Scientist: How does a nanobody grip a surface that is mostly carboxylates? This site, on an interleukin family protein from Clupeocephala fishes, has acidic helices and loops with only a few hydrophobic side chains, and covering a charge is costly unless a partner replaces its water.

The target sequence is: MFTTNLILGSLLLLVHCRSAVSRKVDCTERCCLFVENVPGKLKNLRVLFQDIKGYYEDNDDLESVLLDDGVFQNFKSRYGCHAVNDVLRFYRDTVLPAAMNDTLKNEQFKLSIDSIGQTFKTLMRDILACRNYFSCVEPFDIKNIVKSYNGMESKGMFKAMGELDVLFNYIEEYLASKRRRH

The starting nanobody is: QVKLEESGGGSVQAGGSLRLSCAASGHTFDIYSMGWFRQVPGKEREGVARIYVEDGAIWYADSVRDRFTISQDNAKNTVYLQMNSLKLEDTAIYYCTLKEYTRGSKYPKARVWGQGTQVTVSS

This is the structural model for those sequences.
């Protein structure tokens, strides 16, 4: 990295030295960058959820769990990113619209739910664009989650919204397992 | 098995105070939240107050804000609900509840219910 890189380095720096380029930040390819940036996106999602979680947990008195360990096992299976994406799509197309309907007159909740939905749209796009990077090949069938959700009737929306932090944890663990080491 | 034991219910005149207690036993590792719901016969349960164990954040229903105070002991196994300025509409069965992680902080949270304690407010 000689004269050219030294000139650039001296202009801005810094000089902390490029020698300090972390292997984590030496990632220019789209899918590698996506995986490296996911912790930040999930942190923002958790902040948005913090604004609303009390309401959904207040209205969810069910003992059962929607996003159980089987959901996470599907993330770790050969369904992989298809399972992640189908759960995100279920939230985008069913859960978040139902929650938006429930809170039409609460502007702060609407903003948080809309922001979560926009982030899910972006995650779904990036996950599918990177399916070769994730090596996920098998289509996934969401029907069991949808059946459980519908069986909870009006409480289903509150349950699913209250489990958003579980979903974020499952996604983070999955995508962290795909982080390139070099 | 996690078990919840409630105490402190009873009858009081409007404007009075009661203090509810709920002690968790059996398994107290990885508790996510503890709190109180109440139920008037013929109505759905509604949340009253909740405390999130890790960061100490507290939530109250609007109907009880400024009148009820939730707190927990230093060991974080017991929660208390101080109910002041009680009104007739506060009459209900009060249920202690907690959510615990089933396998750790990243995994599903299971809810556990107490047996309920009657609070009756009379004029």
């Amino acid at each position: 990295m000689f004269t050219t890189n030294l000139i650039l380095g001296s202009l801005l720096l810094l000089v902390h030295c490029r020698s300090a380029v972390s292997r984590k930040v030496d990632c220019t390819e789209r899918c590698c960058l996506f995986v490296e940036n996911v912790p930040g996106k999930l942190k923002n999602l958790r902040v948005l959820f913090q604004d609303i979680k009390g309401y959904y947990e207040d209205n969810d008195d069910l003992e059962s769990v929607l996003l159980d360990d089987g959901v996470f096992q599907n993330f770790k299976s050969r369904y992989g990113c298809h399972a992640v994406n189908d759960v995100l799509r279920f939230y985008r197309d069913t859960v978040l619209p139902a929650a938006m309907n429930d809170t039409l007159k609460n502007e702060q909740f609407k903003l948080s739910i809309d922001s979560i939905g926009q982030t899910f749209k972006t995650l779904m796009r990036d996950i599918l664009a990177c399916r070769n990077y994730f090596s996920c090949v098998e289509p996934f069938d969401i029907k069991n989650i949808v059946k459980s959700y519908n069986g909870m009737e009006s409480k289903g929306m509150f349950k699913a919204m209250g489990e958003l932090d579980v979903l974020f944890n499952y996604i983070e663990e999955y995508l962290a397992s795909k982080r390139r080491r070099h | 098995q996690v078990k919840l034991e409630e105490s402190g219910g009873g009858s009081v005149q409007a404007g009075g105070s009661l203090r509810l207690s709920c002690a968790a036993s059996g398994h107290t590792f990885d508790i996510y939240s503890m709190g109180w719901f109440r139920q008037v016969p013929g109505k759905e349960r509604e949340g009253v107050a909740r405390i999130y164990v890790e960061d100490g954040a507290i939530w109250y229903a609007d109907s009880v804000r400024d009148r009820f105070t939730i707190s927990q002991d230093n060991a974080k196994n017991t929660v208390y609900l101080q109910m002041n300025s009680l009104k007739l509409e506060d009459t209900a069965i009060y249920y202690c509840t907690l959510k615990e992680y089933t396998r750790g902080s990243k995994y599903p949270k299971a809810r556990v219910w107490g047996q309920g304690t009657q609070v009756t407010v009379s004029s």

Colleague: All structures and binding effects here are computed, and none is measured. Numbering is sequential along each chain, rather than by an antibody scheme.

In the starting design, the binder's Y32 in CDR1 and R50 and Y52 in CDR2 converge on target E57. From CDR3, Y107 lies against target Y170 and hydrogen-bonds to E173, K109 pairs with D165, and R111 bonds to the backbone of E57 and D60. Framework residues F37 and W113 cover the target's acidic stretch from D58 to E63.

Scientist: What does R103P do in CDR3?

Colleague: Predicted binding is reduced. R103 has no lasting target contact in the starting design, and the proline variant has no reliable pose. Proline restricts the backbone and removes a positive charge, and either might matter here.

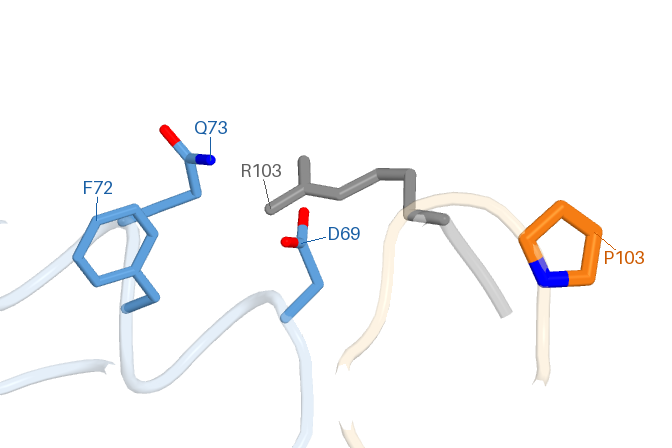
R103P is shown with target D69, F72 and Q73, with the old side chain gray, the new one orange and target residues blue. The close-ups each come from a single predicted structure, whose polar contacts are dashed; the text goes by what most predictions agree on, which may be fewer bonds.

Scientist: And S105N, in the same loop?

Colleague: Predicted binding is greatly improved, and this variant becomes the incumbent. Neither serine nor asparagine touches the target consistently. Elsewhere, binder E44 gains a salt bridge with target K155, and W113 a hydrogen bond to the backbone of D61. The effect may be indirect, perhaps through how the loop sits.

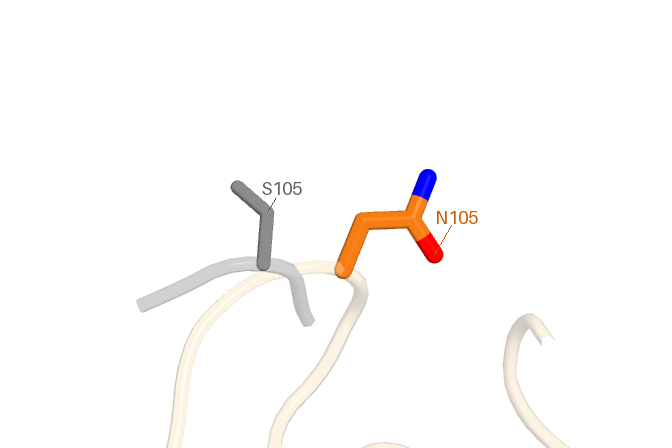
S105N is shown with no target residue near enough to draw.

Scientist: What about R50Y+T102N+R103G, spanning CDR2 and CDR3?

Colleague: Predicted binding is sharply reduced, with no dependable pose. In the incumbent, R50 forms salt bridges with target E57 and D58 and bonds to the backbone of G54. R103 now rests against D69 and F72, while T102 has no steady partner. Removing arginines beside acidic residues is a plausible cause, though the substitutions cannot be separated.

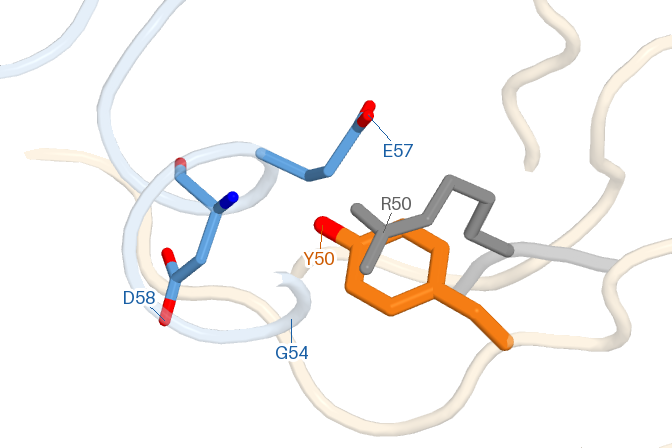
R50Y is shown with target G54, E57 and D58.

Scientist: How does Y32Q+Y52F+R103G fare, with a change in each CDR?

Colleague: It is predicted to diminish binding greatly, and the placement becomes uncertain. Both tyrosines pack against target E57 and hydrogen-bond to it, and Y52 also touches K53. Phenylalanine keeps the ring but lacks the hydroxyl that a carboxylate can use. That may contribute, but the changes at 32 and 103 could too.

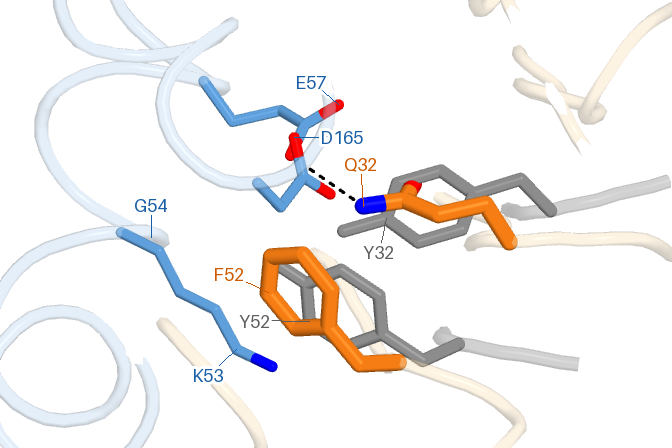
Y52F and Y32Q are shown with target K53, G54, E57 and D165.

Scientist: What follows from A57S in the binder's CDR2?

Colleague: Predicted binding is strongly reduced. Neither residue has a steady target contact, yet Y107 loses its hydrogen bond and packing with target E173, and R111 its packing with D61. The contacts do not show how an added hydroxyl acts so far away.

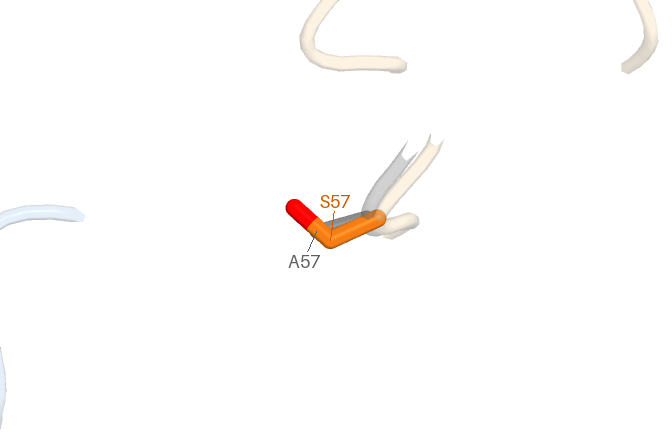
A57S is shown with the old binder laid onto the new pose and no target residue in drawing range.

Scientist: And Y107T in CDR3?

Colleague: This is predicted to diminish binding severely. The tyrosine lies against target Y170 and E173 and hydrogen-bonds to the latter, whereas threonine yields no convincing pose. Threonine has a hydroxyl too, but probably lacks the reach and broad face needed along this helix.

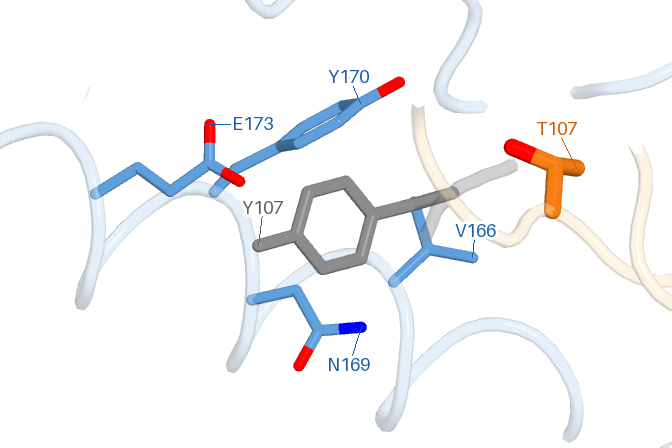
Y107T is shown with target V166, N169, Y170 and E173.

Scientist: What happens with Y32N in CDR1?

Colleague: Predicted binding is improved, so the incumbent now carries S105N+Y32N. Asparagine gives up the tyrosine's hydrogen bond to target E57 and only grazes E57 and D165. Binder D55 gains a hydrogen bond to target Q50 and a salt bridge with K53. R50 trades its salt bridge with E57 for packing on D58, and W113 loses its backbone bond to D61. A smaller residue may let CDR2 settle differently.

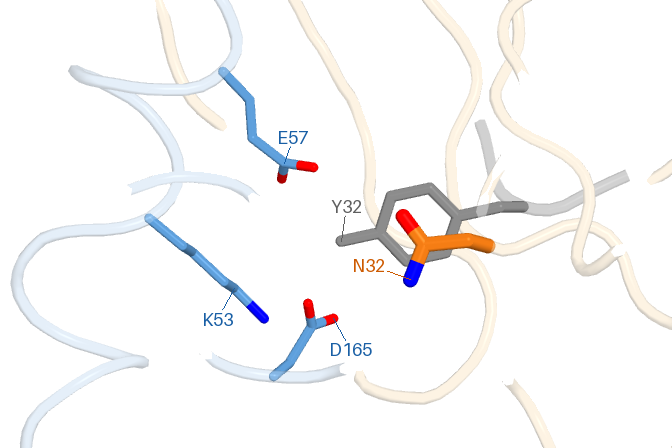
Y32N is shown with target K53, E57 and D165.

Scientist: What does E100I do in CDR3?

Colleague: Predicted binding is greatly reduced. Neither side chain engages the target steadily, but the binder's D55 loses its salt bridge with target K53, and K99 its bridge with E57. N105, which hydrogen-bonds to target E173 in this incumbent, loses that too. The glutamate may be helping to position the loop.

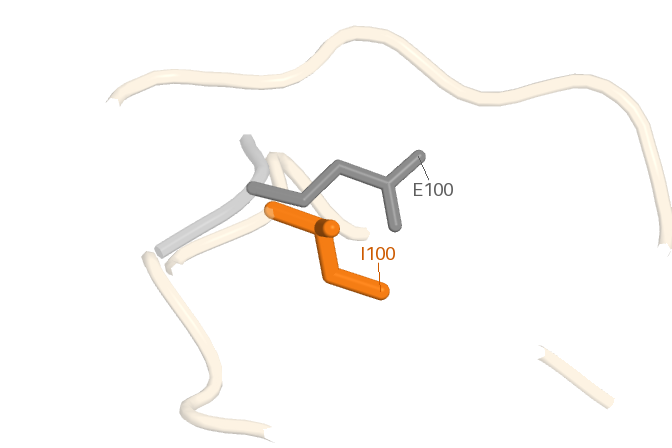
E100I is shown with no target residue close enough to include.

Scientist: How about N32Y+A57S+N105T, across the three CDRs?

Colleague: Predicted binding is heavily reduced, and no trustworthy pose emerges. Binder N32 and A57 make only glancing contact, while N105 bonds to target E173. Both tyrosine at 32 and serine at 57 were less favorable in earlier backgrounds, so the threonine cannot be singled out.

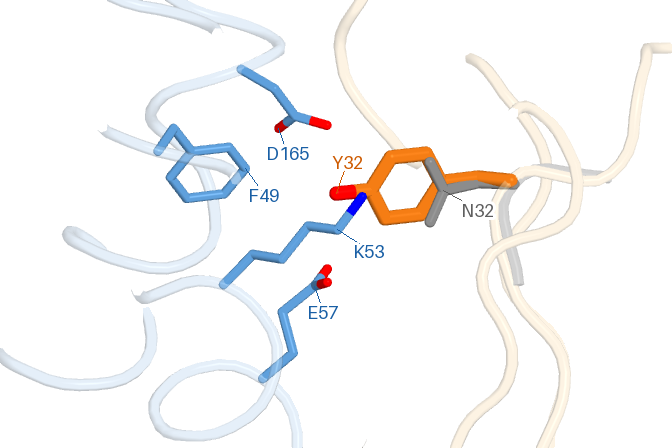
N32Y is shown with target F49, K53, E57 and D165, with the variant laid onto the earlier design's pose.

Scientist: And V53S in the binder's CDR2?

Colleague: It is predicted to diminish binding greatly, leaving the pose unresolved. The valine has no regular target contact. It might support the loop that presents Y52, but the interface offers no direct explanation.

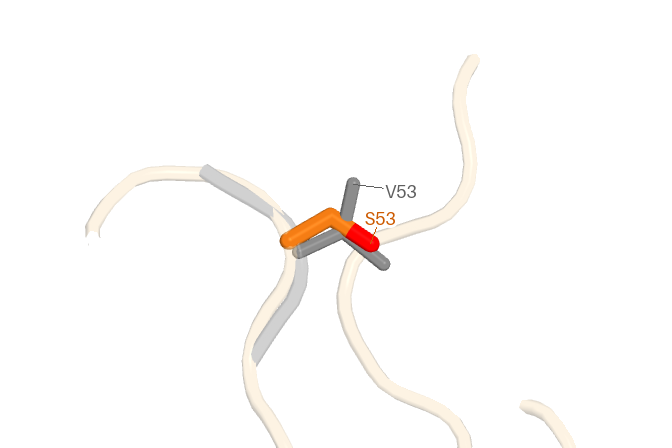
V53S is shown with the variant laid onto the earlier design's pose and no target residue near enough to draw.

Scientist: What comes of A110R in CDR3?

Colleague: Predicted binding is reduced. Alanine has no steady contact, and arginine just brushes target E63 and V65. R50 shifts its packing from D58 to E57, bonding to that residue's backbone, and W113 regains its bond to D61. However, binder D55 loses its bridge to K53, and N105 its bond to E173. Adding positive charge near acids does not guarantee a salt bridge.

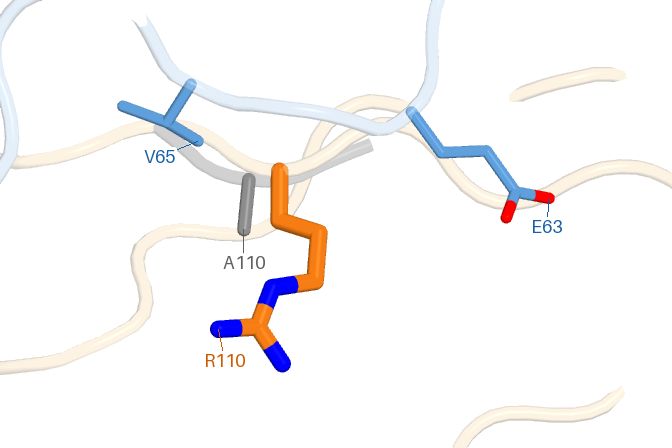
A110R is shown with target E63 and V65.

Scientist: What about W59Y+K99R+P108K, in CDR2 and CDR3?

Colleague: This combination is predicted to diminish binding. Y59 covers target G54, Y55 and D58 as tryptophan did. R99 only skims E57 and D60, whereas lysine formed a salt bridge with E57, albeit close to the target's positive K159. K108 lies on V65, where proline lay on D68 and D69. The binder shifts, losing F37's packing on D61 and the bridges from R45 to D61 and R103 to D69. That lost pairing may explain the result.

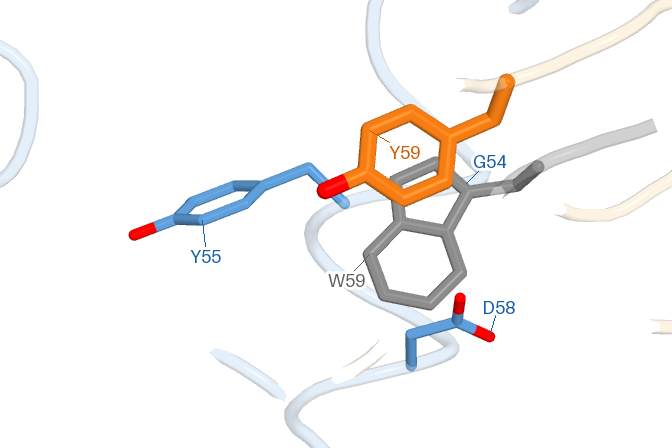
W59Y is shown with target G54, Y55 and D58.

Scientist: How does N32Y+K99L+R111K compare, in CDR1 and CDR3?

Colleague: Predicted binding is sharply reduced, with no settled pose. Leucine cannot reproduce K99's salt bridge with target E57. Lysine keeps R111's charge but lacks the guanidinium group, which is well suited to bonding with the backbone of E57 and D60 together. The returning tyrosine at 32 may also contribute.

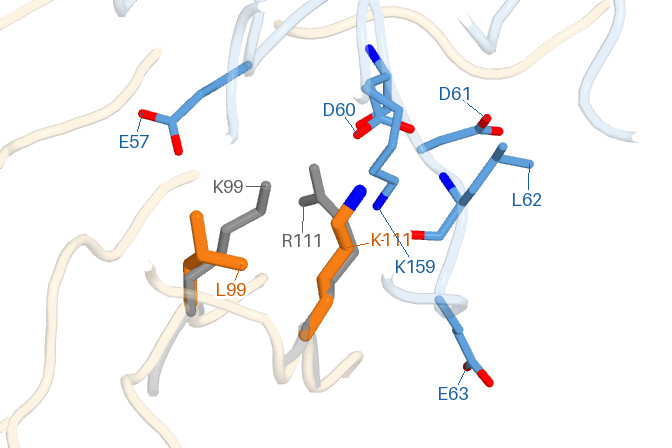
R111K and K99L are shown with target E57, D60, D61, L62, E63 and K159, with the variant laid onto the earlier design's pose.

Scientist: And P108A in CDR3?

Colleague: Predicted binding is essentially unchanged, and the incumbent stays. Proline packs against target D68 and D69, while alanine lightly touches V65, L67, V166 and Y170. N105 gains packing on D69 and F72, and R50 regains its bridge to E57. In exchange, R50 loses packing on D58, and binder D55 lets go of Q50 and K53. These changes seem to balance.

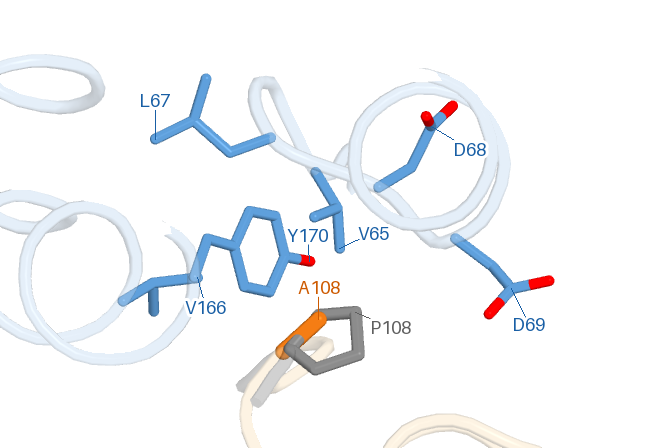
P108A is shown with target V65, L67, D68, D69, V166 and Y170.

Scientist: What does Y101R+N105D+Y107S do, all within CDR3?

Colleague: Predicted binding is greatly reduced, and no reliable pose remains. Y101 scarcely meets target D165, but Y107 spreads across F72, V166, N169, Y170 and E173, which serine cannot cover. Aspartate at 105 would also put a negative charge where asparagine bonds to E173. Both look unfavorable, though their shares are unknown.

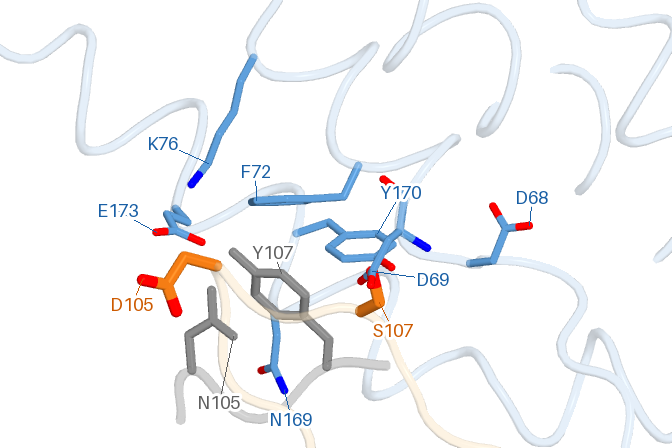
Y107S and N105D are shown with target D68, D69, F72, K76, N169, Y170 and E173, with the variant laid onto the earlier design's pose.

Scientist: And D55T+N105G+A110V, in CDR2 and CDR3?

Colleague: These are predicted to diminish binding strongly, without a credible pose. Threonine removes the charge that binder D55 pairs with target K53, and may disturb its bond to Q50. Glycine removes the amide of N105, the partner of E173, while A110 has no steady contact to lose. The polar losses are plausible causes, but none is isolated.

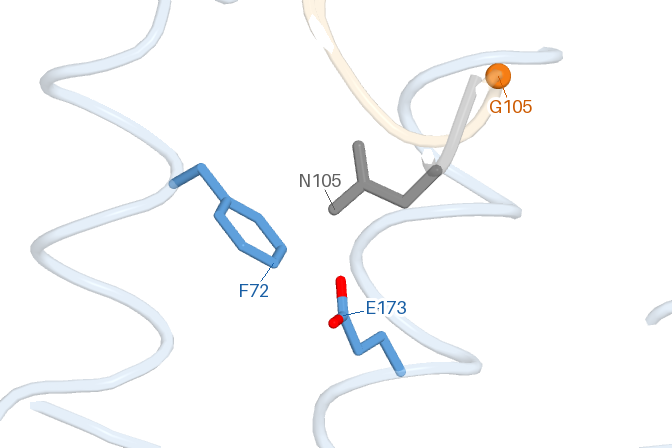
N105G is shown with target F72 and E173, with the variant laid onto the earlier design's pose.

Scientist: What happens with W59T+P108A+A110R, in those same loops?

Colleague: Predicted binding is improved, and all three substitutions enter the incumbent. T59 gives up the tryptophan's packing on target G54, Y55 and D58. A108 leaves D68 and D69 to graze the hydrophobic patch around V65, and R110 brushes E63 and V65. R50 moves its packing from D58 to E57 and regains that salt bridge, N105 bonds to D69, and binder D55 releases Q50 and K53.

Alone, P108A was neutral and A110R unfavorable. W59T has no variant of its own, so the gain could come from it or from the combination.

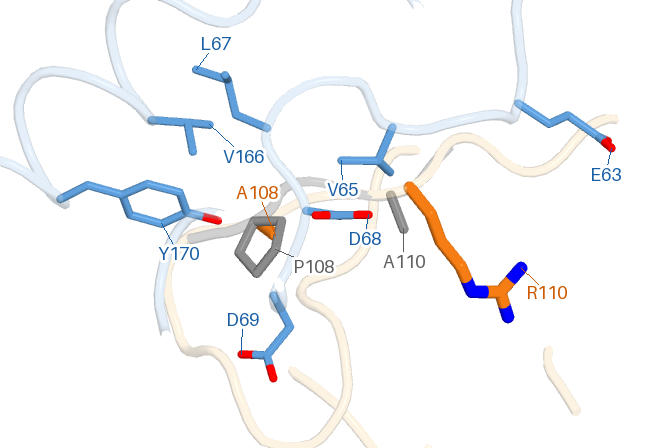
P108A and A110R are shown with target E63, V65, L67, D68, D69, V166 and Y170.

Scientist: What does E100I do on this background?

Colleague: Predicted binding is about unchanged, so the incumbent keeps its glutamate. Again neither residue holds a target contact, though F37 loses packing on D60 and R50 on E57. The earlier penalty came with the loss of bonds such as binder D55 to target K53, which this incumbent already lacks. That may be why the cost depends on the background.

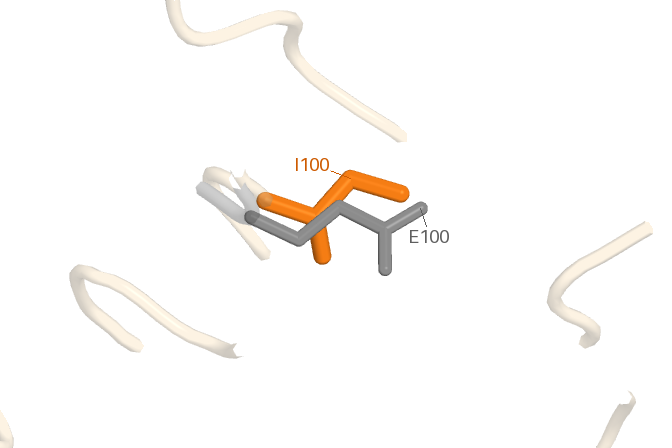
E100I is shown with no target residue within drawing distance.

Scientist: Which design comes out best overall?

Colleague: The one carrying Y32N+W59T+S105N+P108A+A110R. Its predicted binding is greatly improved over the start, and its interface is modelled with confidence.

Its sequence is: QVKLEESGGGSVQAGGSLRLSCAASGHTFDINSMGWFRQVPGKEREGVARIYVEDGAITYADSVRDRFTISQDNAKNTVYLQMNSLKLEDTAIYYCTLKEYTRGNKYAKRRVWGQGTQVTVSS

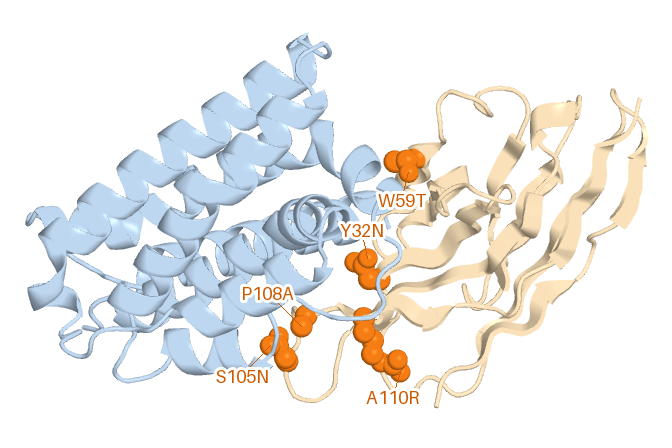
The final complex is shown with the target pale blue, the binder pale orange and the side chains that differ from the start as orange spheres.

Scientist: So what does this target want from a binder?

Colleague: The predictions favor positive charges and hydrogen-bond donors that reach specific partners. Binder R50 pairs with target E57 and D58, R45 with D61, and K109 with D165. Y52 bonds to E57, and R111 to the backbone of E57 and D60. Framework F37 and W113 supply aromatic cover around D61, while E44 meets the target's K155. These roles rest on modelled contacts, since none of those residues was changed alone.

At 107, the predictions favor a large aromatic with a hydroxyl, lying on target F72 and Y170 and reaching E173. A neutral amide suits 105, where it ends up bonding to D69 and Y170, and asparagine is preferred to tyrosine at 32. Small residues at 59 and 108 work alongside R110.

They disfavor shrinking Y107, putting proline at 103, and replacing the binder's V53 or A57 with serine, even though those two hardly touch the target. Positive charge added without a well-placed partner is not predicted to help by itself.